The target is a CENP-V/GFA domain-containing protein from Penicillium. The site is a patch of mostly hydrophobic strand residues, bordered by loops that carry several charged side chains. The binder is a nanobody of 114 residues.

Target sequence: MPAGSCFCKNVRVEYDGEPIVTALCHCIDCRKLTGGLYSYNFLVNTADLRITGNPKAVPKSADSGNSIKNYFCPDCGTPLYGHKLTSSGEPDEATVLRAGILDDVDVIQQQIPGVELYTARRICWVKPFEEAIQSEGMLPAR

Starting nanobody: QVQLQESGGGLVQAGGSLRLSCAASGSVSRNNFMGWYRQAPGKQREFVAISVSRYLIYAGSVKGRFTISRDNAKNTVYLQMNSLEPEDTAVYYCNVRKKRDRYWGQGTQVTVSA

Predicted complex (target, then binder):
């Protein structure tokens, strides 16, 4: 099972199986949430994700009216994962996991980006990953 | 190893429709990217459409005209091409991506006459 943690190791994550989608995201939220020029995310089934510790939720309202929660370590601030909430207030079927928190580098190296999202916002001197499908926006199916 | 066989290409008049099929043999899961690229004469191969899990991704030039669908039980992906234009003339290739590996079919010719 792939596993990782925040910088201080107080919050741990594990997931079963393989990611549904692997994505580089150039949106403004990803830059703000991570402090990087983009984020690298593994989209995983929420049911396959296990969390140990007490991550802090930071809510956000999306332009669509959906509620989103992003989770951070309350002690060291590491961004960990996020998801939308359903209309009934439950976590969505899919959770966006920040791939950089995973302990096993081979997992990250084997799971190369399948897509790049919000590519119009890519910082102009950052090279596209040529093997990834380039999308100007989010994945349309959700 | 994955082997891909495209079918359904042909000659059609502008405004017409075609449906492409691609059957994969070998190990392909619903979480592998499966879809279509095309290459017109003298041009580079370009992305058309891809299916992964519940997500569908289209090139801007075909959005609204082409529909990708996938039968994971049969390891088969389909491309319904409507409102075809002469600019859609190309060899259409099926593609599967498994982590770092890419697999391609032989291609099927689609020709759209004015």
């Amino acid at each position: 099972m792939p596993a990782g943690s925040c910088f201080c190791k107080n919050v741990r994550v594990e997931y079963d199986g393989e990611p549904i989608v692997t994505a580089l995201c150039h949106c403004i939220d990803c830059r703000k949430l991570t402090g990087g020029l983009y984020s690298y995310n593994f989209l995983v089934n929420t049911a396959d994700l296990r969390i140990t510790g007490n991550p802090k939720a930071v809510p956000k309202s999306a332009d669509s009216g959906n509620s989103i929660k992003n989770y951070f370590c309350p002690d060291c601030g590491t961004p960990l994962y996020g998801h939308k909430l359903t209309s009934s207030g439950e976590p969505d079927e899919a959770t966006v996991l920040r791939a950089g928190i995973l302990d096993d580098v081979d997992v990250i190296q084997q799971q190369i980006p399948g897509v790049e999202l919000y590519t119009a916002r890519r910082i102009c001197w950052v090279k596209p990953f040529e093997e990834a499908i380039q999308s100007e926006g989010m994945l349309p199916a959700r | 190893q994955v082997q891909l066989q495209e079918s359904g290409g042909g000659l059609v008049q502008a405004g017409g429709s075609l449906r492409l099929s691609c059957a994969a043999s070998g190990s392909v899961s619903r979480n592998n990217f499966m879809g279509w690229y095309r290459q017109a004469p003298g041009k580079q191969r370009e992305f058309v459409a891809i299916s992964v899990s519940r997500y569908l991704i289209y090139a801007g030039s075909v959005k609204g005209r082409f529909t990708i669908s996938r039968d994971n039980a049969k390891n088969t992906v389909y491309l319904q091409m409507n409102s075809l234009e002469p600019e859609d003339t190309a060899v259409y290739y099926c593609n599967v991506r498994k982590k770092r590996d890419r697999y391609w079919g032989q291609g099927t010719q689609v020709t759209v006459s004015a």

Numbering runs sequentially along each chain and follows no antibody scheme. At the start, the binder's CDR2 loop covers target I20, V21, L43 and L139, binder F33, F47 and I50 gather around target I133, and CDR3 reaches target E18, I112 and E131.

All structures and binding effects here are computed predictions, not measurements. Each mutant is made from the best design so far, called the baseline, and compared with it.

## Mutant 1: N31L/I57L/R100G

Binder N31 grazes target P19 and I20, I57 rests on target L139, and R100 lies against target I112. Is predicted binding lower or higher after N31L/I57L/R100G?

Result: Lower, so the baseline stays. The mutant cannot be placed reliably on the target, leaving no new contacts to inspect. Removing the arginine or reshaping position 57 may cost packing, but the edits cannot be separated.

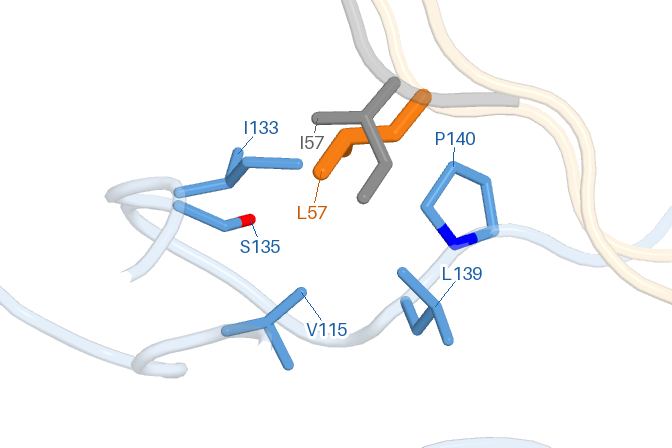
Binder edit I57L, with the old side chain gray, the new one orange, and target V115, I133, S135, L139 and P140 blue. The close-ups each come from a single predicted structure, whose polar contacts are dashed; the discussion ignores those that don't recur across predictions.

## Mutant 2: N31S/R54E/R102S

Binder N31 skims target P19 and I20, R54 lightly meets a patch including target D92 and E93, and R102 hydrogen-bonds to the backbone of target E131. Does N31S/R54E/R102S leave the target bound more firmly in the model than the baseline does?

Result: No, less firmly, and the edits are dropped. No dependable complex emerges. A glutamate at position 54 could be repelled by its acidic target neighbours, though the other edits may contribute.

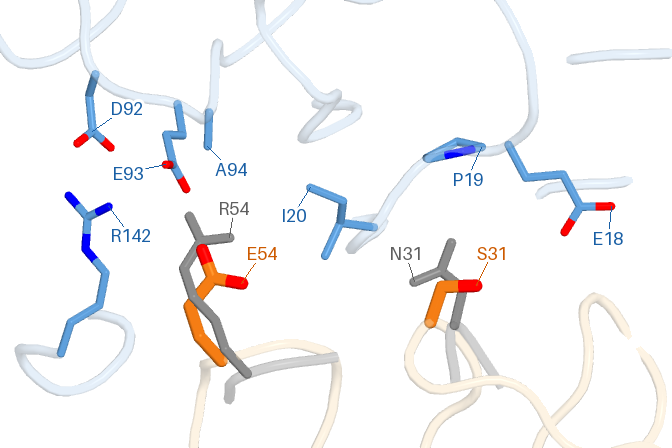
Binder edits R54E and N31S, with target P19, I20, D92, E93 and R142.

## Mutant 3: N31S/V52I/S53W

Binder N31 sits at the edge of target P19 and I20, while V52 and S53 in CDR2 contact target V21 and I20 respectively. How is predicted binding affected by N31S/V52I/S53W?

Result: Positively, and this becomes the baseline. S31 and I52 keep their predecessors' contacts, while W53 spreads across target I20, L43, E93 and A94. Binder R102 loses its packing against target E131. The broad indole ring plausibly buries surface that serine leaves open, although this mutant alone cannot assign the credit.

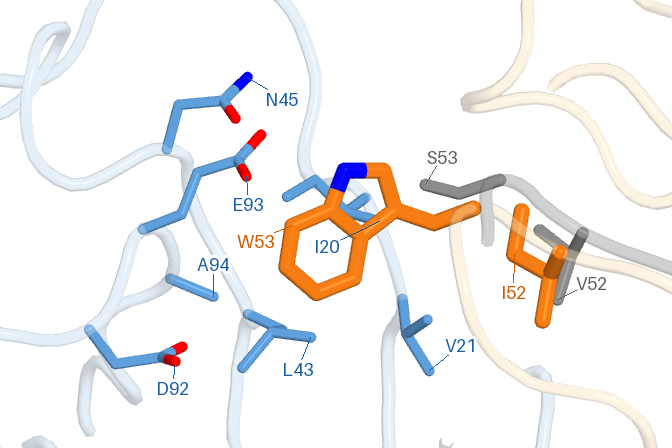
Binder edits S53W and V52I, with target I20, V21, L43, E93 and A94.

## Mutant 4: W53R

Binder W53 now covers target I20, L43, E93 and A94. Would W53R, which puts a positive charge near that glutamate, make the nanobody a worse or a better predicted binder?

Result: Far worse, so W53 stays. The model finds no convincing placement. The patch is largely nonpolar, and a flexible, charged side chain probably cannot replace a flat aromatic ring there, even with acids nearby.

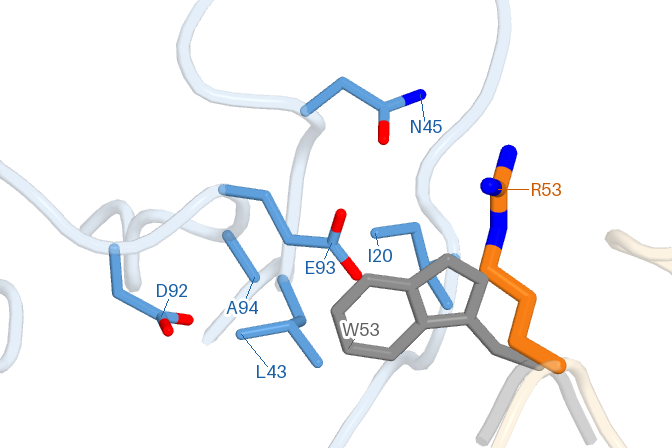
Binder edit W53R, with target I20, L43, D92, E93 and A94.

## Mutant 5: R54E/L56T/K99G

Binder R54 forms a salt bridge with target D92, close to the like charge of target K84. L56 leans on target R142, and K99 pairs with target E18 and touches Q111. Does R54E/L56T/K99G push predicted affinity up or down?

Result: Down, by a lot, and the baseline holds. The bound arrangement becomes uncertain. Two salt-bridging side chains go at once, and E54 would face an acid, so electrostatics is a reasonable suspect without any one edit being singled out.

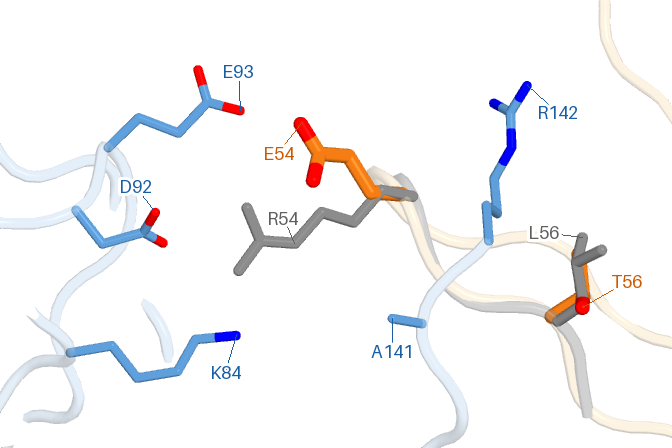
Binder edits R54E and L56T, with target K84, D92, E93, A141 and R142.

## Mutant 6: R100K

In CDR3, binder R100 lies along target Q110 and I112. Is computed binding lower or higher after R100K?

Result: Neither; it is essentially the same, and R100 is retained. Lysine keeps the contact with target I112 but not Q110. Either long, positively charged side chain seems to serve.

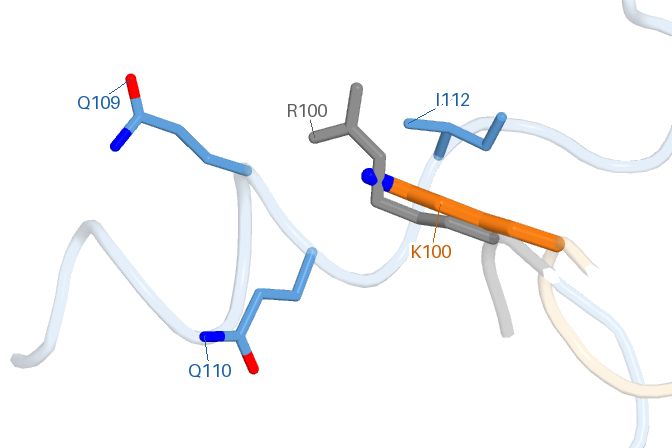
Binder edit R100K, with target Q109, Q110 and I112.

## Mutant 7: K99R

Binder K99 touches target Q111 and makes a salt bridge with target E18. Would you expect K99R to hold the target more firmly than the baseline does?

Result: No, about as firmly in the prediction, so K99 stays. Arginine preserves the salt bridge and loses the contact with target Q111. Its larger charged group apparently adds nothing useful.

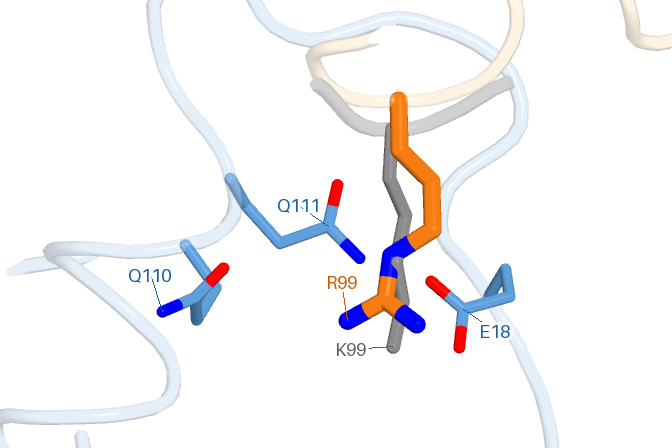
Binder edit K99R, with target E18, Q110 and Q111.

## Mutant 8: I50N/Y55P/I57F

Binder I50 meets target I133, Y55 spans target V21, L43, L139 and A141, and I57 touches target I133 and L139. How does I50N/Y55P/I57F affect modelled binding?

Result: Very negatively, and the edits are discarded. There is no trustworthy structure to read. Proline removes an aromatic ring and restricts the backbone, making Y55P a likely culprit, but all three edits alter the hydrophobic centre of the interface.

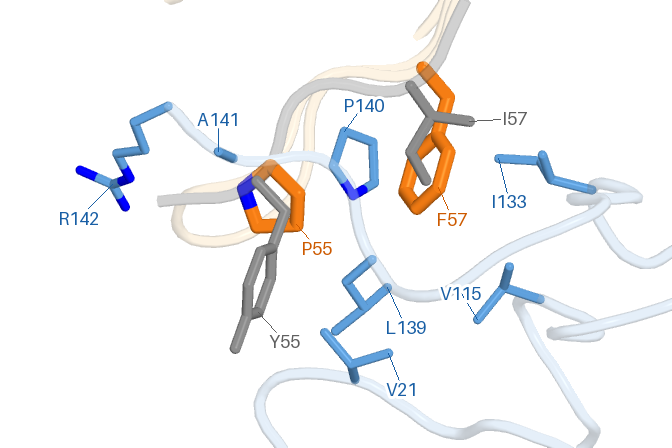
Binder edits I57F and Y55P, with target V21, V115, I133, L139 and A141.

## Mutant 9: I52V

Binder I52 sits against target V21. Would I52V, restoring the starting residue, make predicted binding worse or better?

Result: Neither better nor worse, and the baseline keeps I52. Valine still reaches target V21, and binder R54 gains a salt bridge with target E93. The extra carbon seems dispensable, which suggests that V52I contributes little to mutant 3.

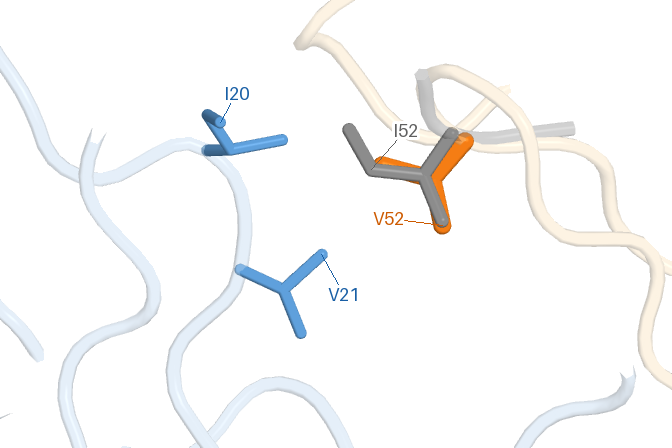
Binder edit I52V, with target I20 and V21.

## Mutant 10: K99G

Binder K99 contacts target E18 and Q111, pairing its charge with the glutamate. Does K99G on its own push computed affinity up or down?

Result: Neither direction, it seems, and K99 remains. Glycine makes no persistent contact with the target. The salt bridge may be worth little because water competes for exposed charges. The loss in mutant 5 therefore more likely involves R54E, L56T or both.

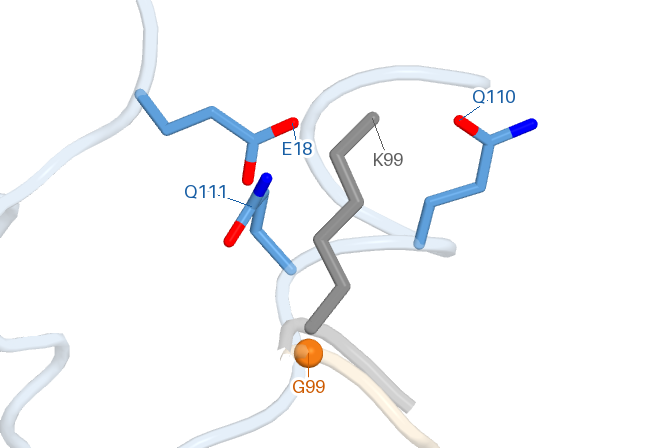
Binder edit K99G, with target E18, Q110 and Q111.

## Mutant 11: S31L/F33R/R102T

Binder F33 nestles against target G114, V115 and I133. S31 only brushes target P19 and I20, as R102 does target E131. Is predicted binding lower or higher after S31L/F33R/R102T?

Result: Lower, so the baseline is unchanged. L31 and T102 find no lasting partners, R33 scarcely reaches target G114 and I133, and binder R97 loses its hydrogen bond to the backbone of target E131. Trading an aromatic ring for a charge on a nonpolar patch is the likeliest cause, though it is not isolated.

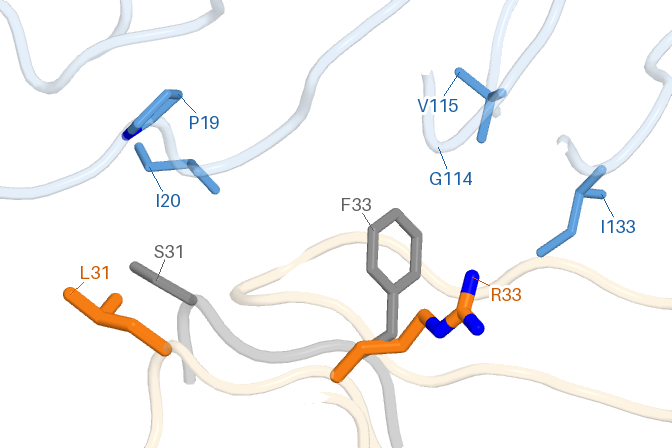
Binder edits F33R and S31L, with target P19, I20, G114, V115 and I133.

## Mutant 12: F33Y/I50P/Y55K

Binder F33 and I50 share target I133, with F33 also on target G114 and V115. Y55 covers target V21, L43, L139 and A141. Does F33Y/I50P/Y55K give a firmer predicted hold than the baseline?

Result: No, a far weaker one, and none of the edits is kept. The model settles on no clear binding mode. Proline could distort the strand leading into CDR2, lysine would bring charge to a hydrophobic surface, and the added hydroxyl at position 33 may not fit.

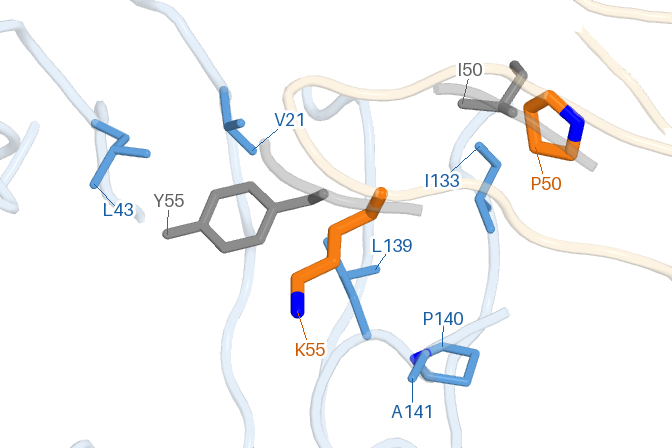
Binder edits Y55K and I50P, with target V21, L43, I133, L139 and A141.

## Mutant 13: I50T

The only target partner of binder I50 is I133. How is computed binding affected by I50T?

Result: Positively, and T50 joins the baseline. Threonine still contacts target I133. Elsewhere, binder R54 gains a salt bridge with target E93, and F33 loses contact with target V115. Threonine is branched like isoleucine and may preserve the fit with less bulk, but the contacts do not clearly explain the gain.

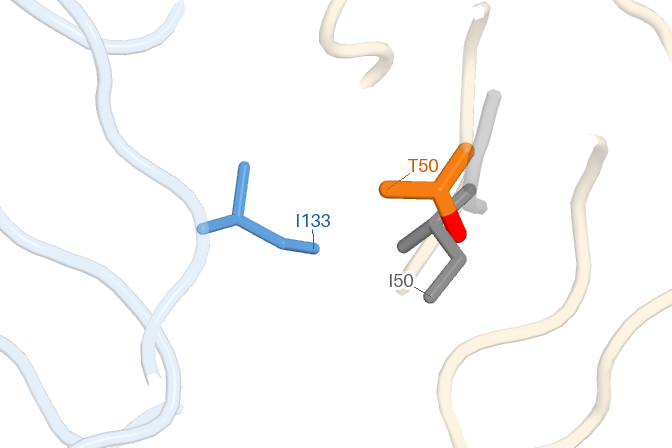
Binder edit I50T, with target I133.

## Mutant 14: L56A

Binder L56 rests against R142, the last residue of the target chain. Would L56A make the modelled binding worse or better?

Result: Better, and A56 is carried forward. It still touches target R142 and adds a backbone-to-backbone hydrogen bond with target P140, while binder S31 settles against target I20. The smaller side chain probably lets the two main chains approach closely enough to pair.

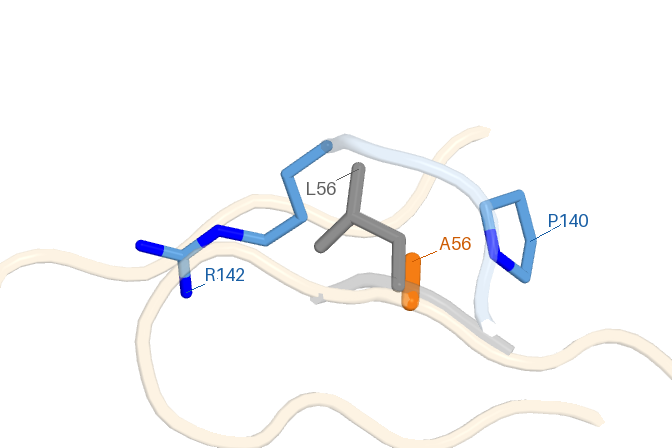
Binder edit L56A, with target P140 and R142.

## Mutant 15: R97N

In CDR3, binder R97 hydrogen-bonds to the backbone of target P113, G114 and E131. In your view, does R97N push predicted affinity up or down?

Result: Up, and N97 enters the baseline. Asparagine gives up those bonds and only grazes target I133, while binder F33 regains target V115. Perhaps burying the bulky, charged arginine costs more than its bonds return, or its removal lets F33 sit better.

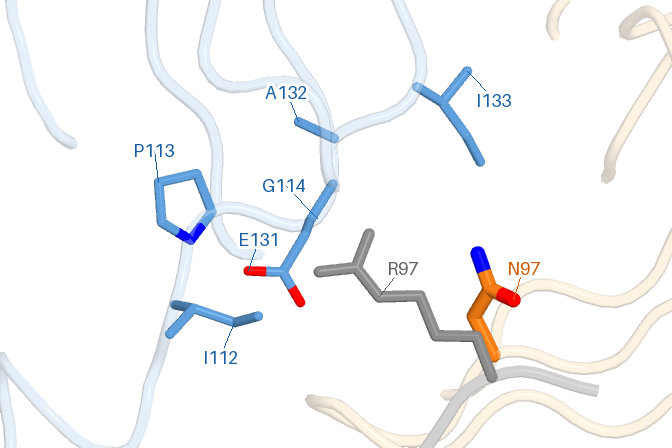
Binder edit R97N, with target P113, G114, E131 and I133.

## Mutant 16: W53S

Binder W53 lies across target I20, L43, E93 and A94, and its backbone hydrogen-bonds to target R142. Is predicted binding lower or higher after W53S, a return to the starting residue?

Result: Much lower, so W53 is kept. Serine makes only glancing contact with target I20. Binder R30 also loses its hydrogen bond to target N45, and S31 and F33 lose their packing against target I20 and V115 respectively. The tryptophan appears to steady CDR1 as well as filling its own patch, and probably explains most of the gain in mutant 3.

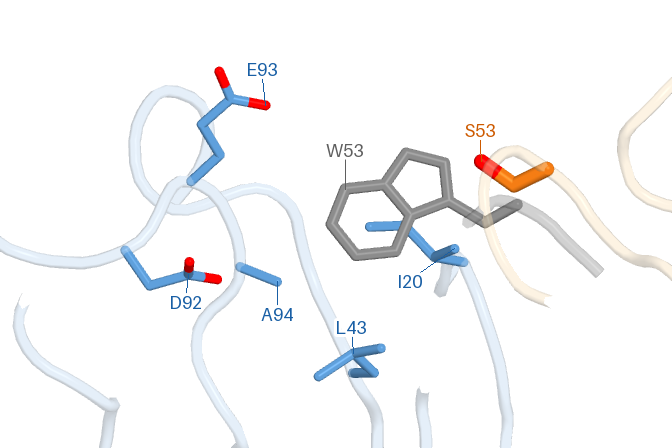
Binder edit W53S, with target I20, L43, D92, E93 and A94.

## The resulting design

The best design is mutant 15, which carries N31S/I50T/V52I/S53W/L56A/R97N. It is predicted to bind far better than the start, and its interface is modelled with confidence.

Final nanobody: QVQLQESGGGLVQAGGSLRLSCAASGSVSRSNFMGWYRQAPGKQREFVATSIWRYAIYAGSVKGRFTISRDNAKNTVYLQMNSLEPEDTAVYYCNVNKKRDRYWGQGTQVTVSA

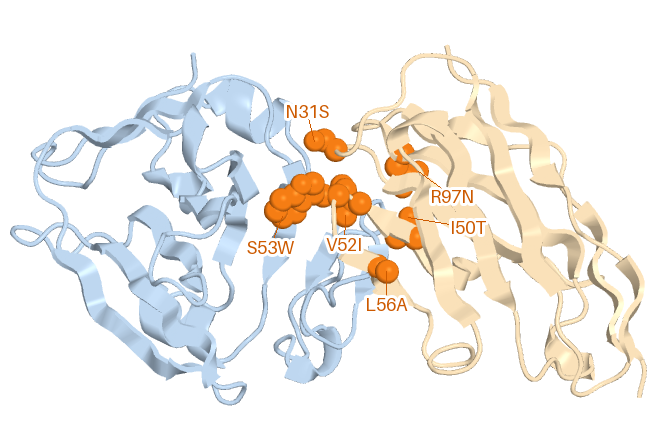
The whole final complex, with the target pale blue, the binder pale orange, and side chains that differ from the start as orange spheres.

## What this target wants

The predictions favor an interface carried by CDR2. The clearest preference is for tryptophan at binder position 53, over target I20, L43, E93 and A94. Beside it, either valine or isoleucine at 52 suits target V21, and a small alanine at 56 allows backbone pairing with the target's tail.

Around target I133, the favored binder has threonine at 50 and asparagine at 97, alongside aromatic F33 and F47. It also keeps Y55 and I57 on target L139, and a positive R54 near target D92. Support for positions 33, 54, 55 and 57 comes only from contacts and combined edits, and F47 is untested. Binder positions 99 and 100 look more forgiving, accepting arginine or glycine at the former and lysine at the latter.

The predictions argue most directly against serine or arginine at binder position 53. More tentatively, they disfavor charges at 33 and 55, prolines at 50 and 55, and an acid at 54 facing the target's acidic loop.